# Swapping side chains on a minibinder for RusA

The target was endodeoxyribonuclease RusA from Burkholderiales.

Target sequence: MSAVTFVVPGQPQGKGRAKIVKIGGFSRMATPAKTVAYEGLVAHAAQMALAGRPLLQGPVHVRLAVECQVPGSWSQKKQRAAINGEVMPTTKPDIDNVIKAVFDGCNGVLWKDDVQVVQVTVVKQYSATPCVRFAAVELQPVSADQPQRELLGEPA

Starting binder: SDNIEVIFNDIQGNFIFVHIEKDEKTEDKLVKKIIKIAKDILEENGAKVSMQVRRRKDDDGEDLVDYNILAEGDLKDLEEIMDEMTEAVEKYQ

Co-folded model of the target and the binder:
């Protein structure tokens, strides 16, 4: 079993400039347009990574790295500390919101429904190149091929 | 009547992302026209364009179809490109 991996470019759940055109009587209140667009970006990345293979069918373990932009206004010393993981982001975006947007973007594209996700590992950290890094692995029965512990990255 | 929302989004200065959504009841003819307009403008400006189609439900359980278009490349003056696409699509409002 191989992992499906992809990168979602841009600031995680970034508030980039957007221009919106509505045609007809279309009105929706629940999800902001920028959130929907970000979910679309996730869906695009996931589909390209899956590359026509079947959707993931079984239980899934997801790993995410939420890679936040290092503020350019910080000293060079602090910027290096951020890249090295010595300074960690305690500002927006919220990890739970990123998870929700990424999972919503993968629904119907990588898997049928994110109820299939049984394990999530997430880190939020600074990076020189802001993005969200994604990996998903279908979990397999232990009896045939390899121990469950190896798939989850836990000590054997 | 038609229920289509188009979002043109500037990502990191080197990407344009176009998200087009419609309800499933809306016929595809207008959406296909919008896709062609956006794709033609992006490609005229040197972009490599890829598209993904996604079916989902909104919060009220209505079926939606999304067309997610990513444009990559050495795109110059992203604001002008986004404005050109926006103006062309606004003609259908």
């Amino acid at each position: 079993m191989s992992a499906v991996t992809f990168v979602v470019p841009g600031q995680p759940q970034g508030k980039g400039r957007a221009k919106i055109v509505k045609i007809g009587g279309f009105s929706r209140m629940a999800t902001p347009a920028k959130t929907v667009a970000y979910e679309g970006l996730v869906a695009h990345a996931a589909q390209m990574a899956l590359a026509g293979r079947p959707l993931l069918q079984g239980p899934v373990h997801v790993r995410l790295a939420v890679e936040c932009q290092v503020p350019g206004s910080w000293s060079q010393k602090k910027q290096r500390a951020a890249i090295n993981g010595e300074v960690m982001p305690t500002t927006k975006p919220d990890i739970d919101n990123v998870i929700k947007a990424v999972f919503d973007g993968c629904n119907g594209v990588l898997w049928k429904d994110d109820v299939q996700v049984v394990q999530v590992t997430v880190v939020k950290q600074y990076s020189a190149t802001p993005c969200v890094r994604f990996a998903a692995v279908e979990l397999q029965p232990v009896s045939a091929d390899q121990p469950q512990r190896e798939l989850l990255g836990e000590p054997a | 009547s038609d229920n289509i929302e188009v979002i043109f989004n500037d990502i990191q200065g080197n990407f344009i992302f176009v998200h087009i959504e419609k309800d499933e009841k809306t016929e595809d003819k207008l959406v296909k026209k919008i896709i062609k307009i956006a794709k033609d403008i992006l490609e005229e400006n040197g972009a490599k364009v890829s598209m993904q189609v996604r079916r989902r439900k909104d919060d009220d359980g209505e079926d939606l179809v999304d067309y997610n278009i990513l444009a990559e490349g050495d795109l110059k003056d992203l604001e002008e490109i986004m404005d050109e696409m926006t103006e062309a699509v606004e003609k259908y409002q």

Every structure and binding effect described here was predicted by computation, not measured.

## Round 1: I4->V + D10->V

Predicted affinity increased sharply with these two valines in the binder's first strand. V4 kept isoleucine's backbone hydrogen bond and packing with target I23, while V10 gave up a salt bridge and a backbone bond to target R17. Nearby, binder I11 gained contact with target P9. Valine suits strands better than aspartate does, which may have mattered, but the contacts did not explain so large a gain. This design became the incumbent.

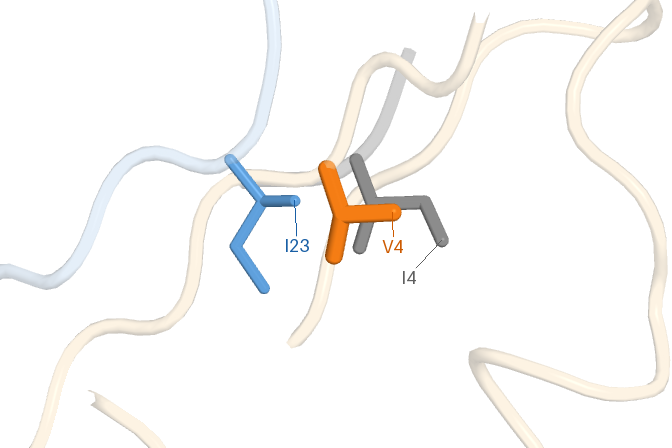
I4->V beside target I23, with the old side chain gray, the new one orange and the target blue. Only one of the repeated predictions is pictured each time, with dashes for its possible hydrogen bonds; a bond that most other predictions lack is treated as absent in the text.

## Round 2: N3->Q + F8->V

This first-strand pair ranked far worse and was dropped. The longer Q3 still touched target F26 but lost asparagine's hydrogen bond to the backbone of target G25. V8 preserved the backbone bond to target K19, although removing an aromatic ring may have loosened the binder's own packing.

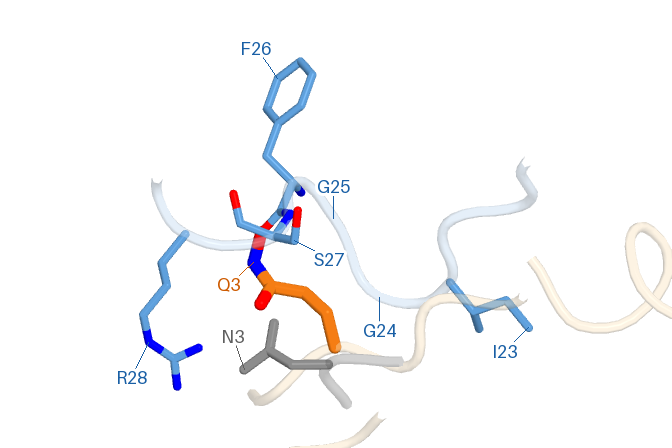
N3->Q near target G25 and F26.

## Round 3: N3->Q + E90->D

Glutamine at position 3, now with a shorter acid in the second helix, was computed to be unfavorable. D90 still rested against target V21. Q3 lost the hydrogen bonds to the backbone of target G25 and F26, suggesting that asparagine's reach suited that loop better. The incumbent stayed.

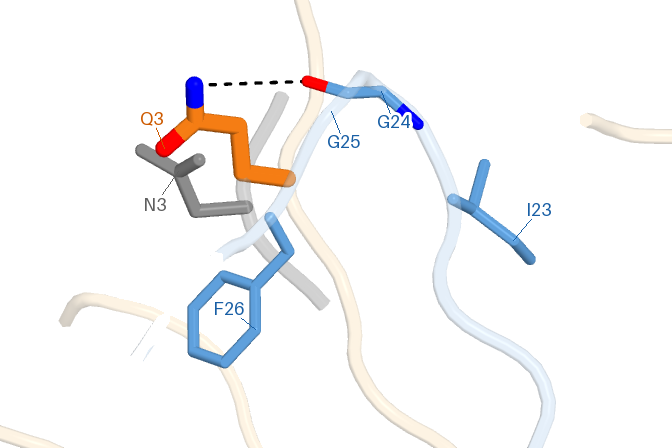
N3->Q alongside target I23 through F26.

## Round 4: E5->L + I7->V + S50->T

These three strand swaps left predicted affinity about the same and were not kept. L5 traded a salt bridge with target K22 for purely nonpolar contact with target K22 and A33. V7 still covered target I20, A33 and A37, and T50 retained serine's hydrogen bonding to target H44, as might be expected of conservative swaps.

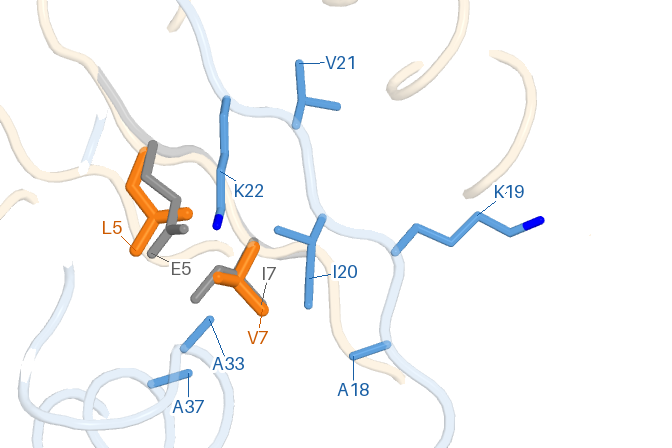
E5->L + I7->V with target I20, K22, A33 and A37.

## Round 5: F8->V + R54->Y

Predicted affinity decreased steeply, and both swaps were discarded. From the third strand, binder R54 had hydrogen-bonded to the backbone of target D104 and N107. Tyrosine, lacking arginine's fan of donors, lay against target Q47 and V109 instead. V8 kept its backbone bond but could also have contributed.

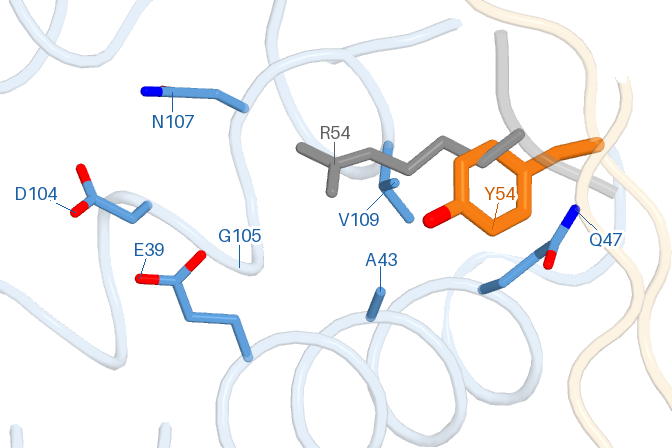
R54->Y among target Q47, D104, N107 and V109.

## Round 6: E79->Q + Q93->R

The pair ranked worse than the incumbent. Neutralizing E79, in the binder's second helix, removed its salt bridge with target R17. At the binder's C-terminus, R93 still touched target V21 but no longer bonded to the backbone of target K22. Either loss could have been responsible.

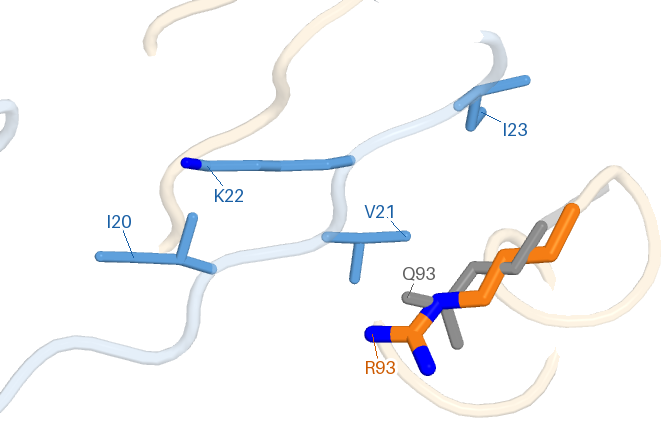
Q93->R next to target V21 and K22.

## Round 7: I7->M + E21->H

Together these swaps were expected to hurt, so neither was retained. M7 met the same target residues as isoleucine, while H21, in the binder's second strand, shifted from target F26 to M29. Binder L64 also lost touch with target F26. Poorer coverage of that ring was one possible cost, and methionine's flexibility another.

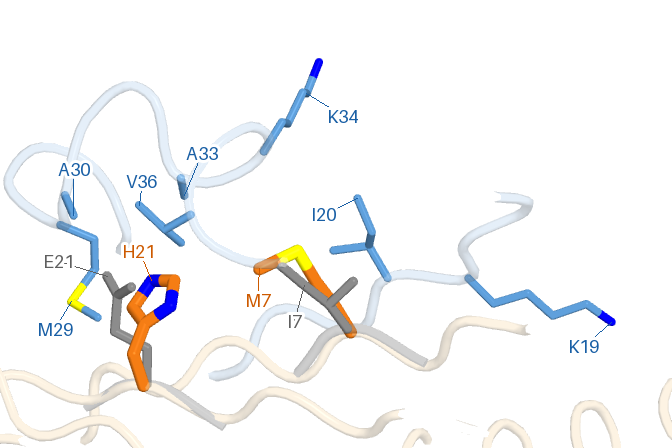
I7->M + E21->H with target I20, M29 and A33.

## Round 8: Q12->N + H19->F + S50->T

This trio was computed to be strongly unfavorable. In a binder loop, N12 exchanged packing against target P130 for a hydrogen bond to the backbone of target P9. Second-strand F19 kept target V36 but lost A37, and T50 only grazed target H44. Since T50 had kept its bonds in round 4, the surrounding changes probably mattered.

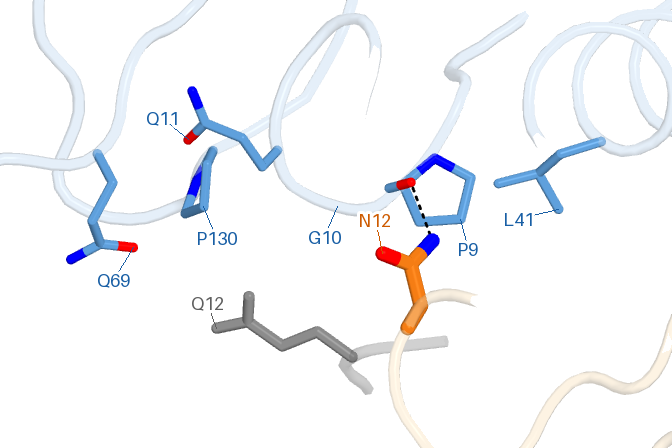
Q12->N near target P9, G10 and P130.

## Round 9: Q52->Y + Q93->Y

The two tyrosines ranked far worse. In the binder's third strand, Y52 stayed against the target helix but hydrogen-bonded to the backbone of G40 there in place of Q47. Binder Y93 moved to target I23, abandoning the bond to target K22. The rings may have been too bulky to preserve glutamine's polar contacts.

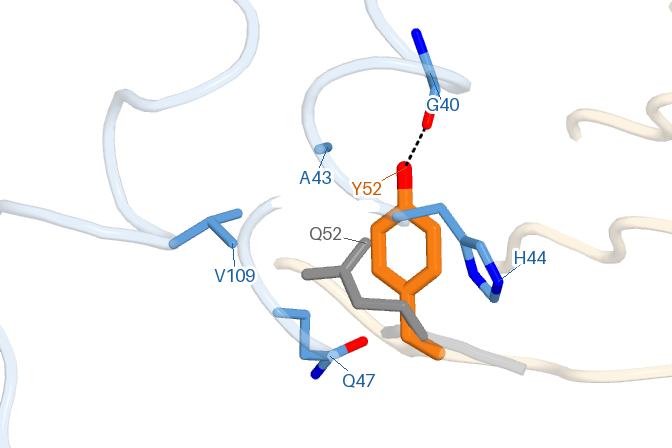
Q52->Y against target G40, A43, H44 and Q47.

## Round 10: H19->F + L30->M + E79->D

A large decrease in predicted affinity ruled this combination out. Local contacts offered little explanation: F19 added target G40, first-helix M30 reached target I23, and D79 kept the salt bridge to target R17. The cost may have arisen elsewhere, as binder E5 lost its salt bridge with target K22.

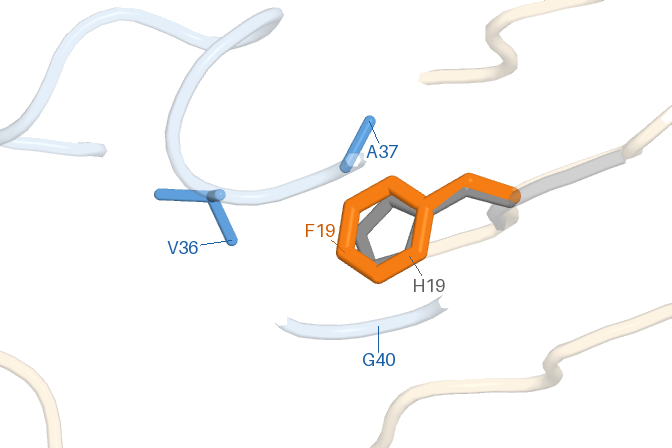
H19->F beside target V36, A37 and G40.

## Round 11: Q52->Y + L70->N

These swaps were expected to hurt badly. Y52 lost both the hydrogen bond to target Q47 and the packing against target H44. In the binder's fourth strand, N70 kept leucine's contact with H44 and added a hydrogen bond. A second poor result cast suspicion on Y52, though it was never tested alone.

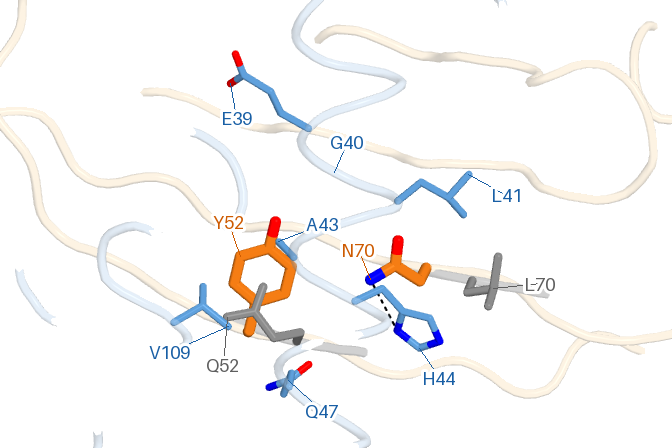
Q52->Y + L70->N around target A43, H44 and Q47.

## Round 12: H19->E + V53->T

The design ranked far worse, leaving the round 1 incumbent in place. E19 lost target A37 and put a charge beside nonpolar target V36, plausibly a poor match. Binder V53 had only brushed target Q47, and T53 made no lasting contact, so any effect there may have involved the binder's own fold.

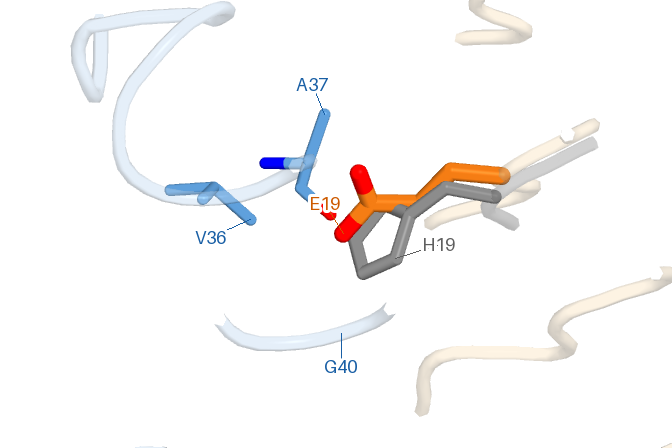
H19->E facing target V36, A37 and G40.

## Round 13: I7->V + Q52->T + Q93->N

Predicted affinity increased, and all three swaps entered the incumbent. T52 kept a hydrogen bond to target Q47, added one to H44 and reached M48 on the same helix. Binder V53 and N68 gained hydrogen bonds there too, although binder S50 lost its backbone bond. Compact threonine may have let the sheet settle closer. V7 kept its hydrophobic contacts, and N93 left target V21 but preserved the bond to target K22. No swap could be credited individually.

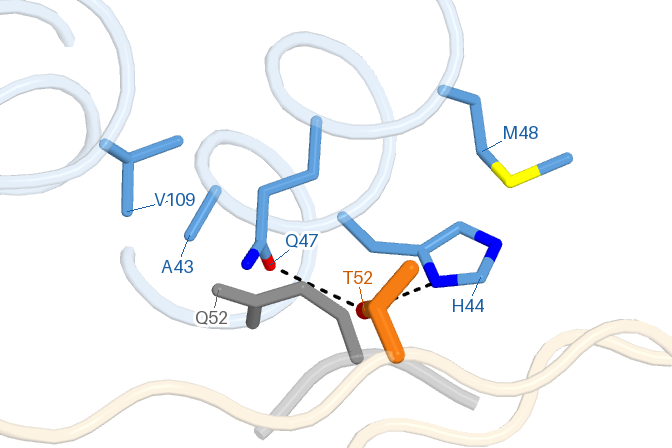
Q52->T with target H44, Q47 and M48.

## Round 14: V6->I + F15->V + N68->Y

Against the new incumbent, this set was computed to be unfavorable. First-strand I6 added packing with target V21 and I23, but second-strand V15 could not reach target P9 as phenylalanine had. Fourth-strand Y68 gained target A43 while losing the backbone bond to target H44. The added packing apparently did not repay the losses.

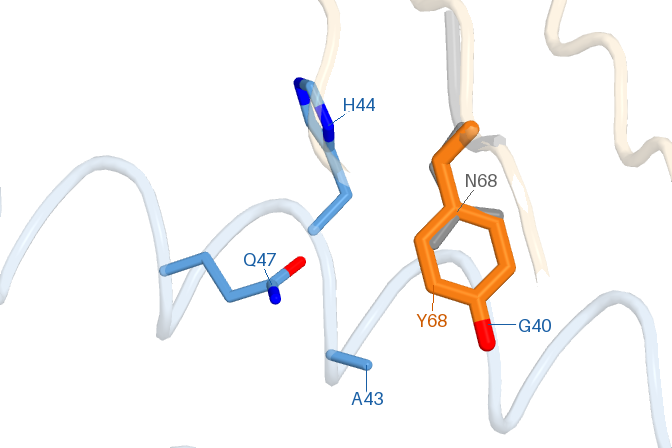
N68->Y near target G40, A43 and H44.

## Round 15: V6->I + V7->Q + F17->W

Predicted affinity decreased markedly with these three. Polar Q7 only skimmed the hydrophobic target patch of I20, A33 and A37, a likely cost. I6 again added packing, and second-strand W17 gained target H44 and a bond to the backbone of target A37. Meanwhile, binder R54 lost its bond to target N107.

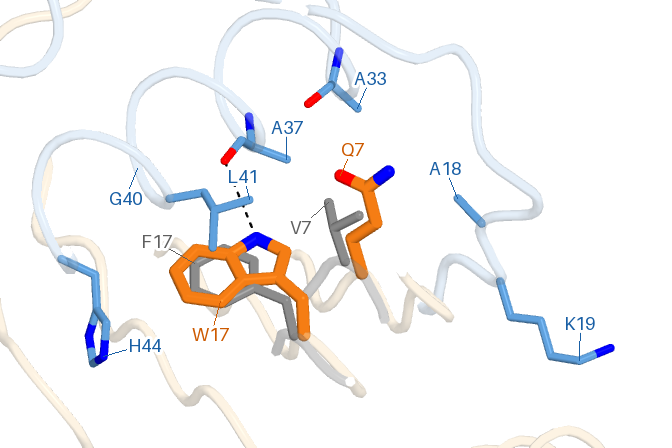
V7->Q + F17->W with target A33, A37, L41 and H44.

## Round 16: H19->F + T86->A

This pair ranked about level with the incumbent and was not adopted. F19 added target G40 to histidine's contacts, and second-helix A86 settled against target K19, which threonine had scarcely met. Phenylalanine at 19 therefore seemed tolerable in this setting, a caution against blaming it alone for rounds 8 and 10.

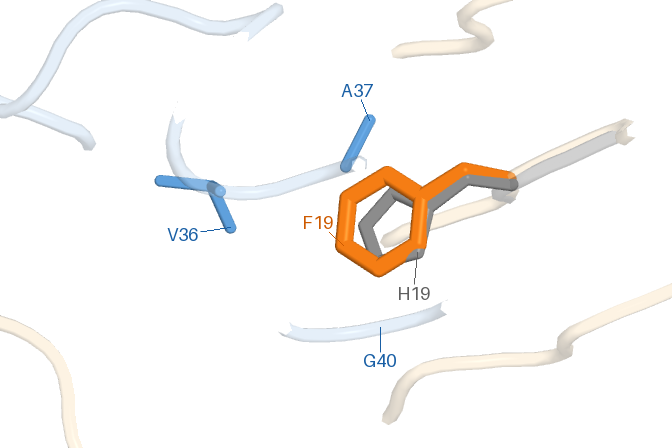
H19->F over target V36, A37 and G40.

## Round 17: L30->M + N68->H

Both swaps were set aside because the pair was expected to hurt. M30 made fuller contact with target I23. H68 stayed against target G40 and H44 but lost the backbone bond to the latter. That bond had also vanished in round 16 without an overall penalty, so it was at most a partial explanation.

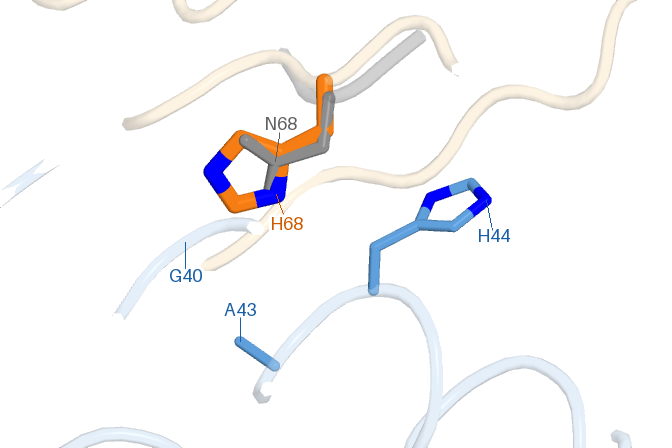
N68->H beside target G40, A43 and H44.

## The resulting design

The round 13 design, carrying I4->V + I7->V + D10->V + Q52->T + Q93->N, was the best overall. It ranked far better than the start, and its interface was predicted with confidence.

Final binder: SDNVEVVFNVIQGNFIFVHIEKDEKTEDKLVKKIIKIAKDILEENGAKVSMTVRRRKDDDGEDLVDYNILAEGDLKDLEEIMDEMTEAVEKYN

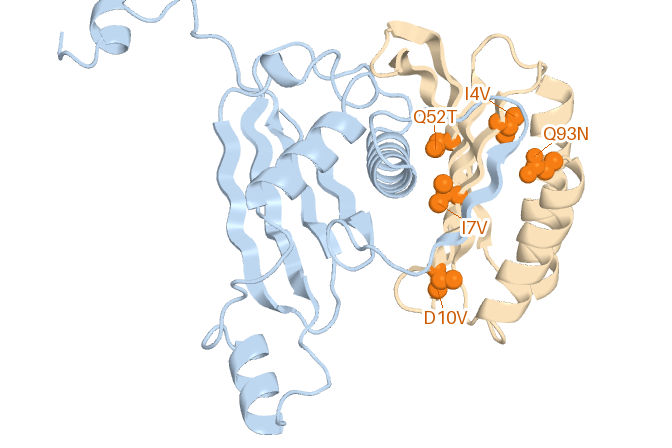
The final complex, with the target pale blue, the binder pale orange and side chains changed from the start as orange spheres.

## What RusA wanted from a binder

The predictions favored a first strand pairing with target I23, V21 and K19 through the backbone of binder positions 4, 6 and 8. Valine or isoleucine at 7 suited the adjacent hydrophobic patch, and valines at 4 and 10 were favored as a pair. Binder I11, F15 and F17 supplied nonpolar cover for target P9 and L41.

Around target H44 and Q47, the favored design used small polar side chains: binder S50, T52 and N68. Binder N3, R54 and N93 hydrogen-bonded to target backbone, while binder E5 and D83 paired with target K22 and K19.

Because swaps always came in groups, the warnings remained inferences. The predictions argued against rings at binder positions 52 and 68, glutamine at 3 or 7, an acid at 19, shrinking F8 or F15, and replacements at 54 or 93 that gave up hydrogen bonds to the target's backbone.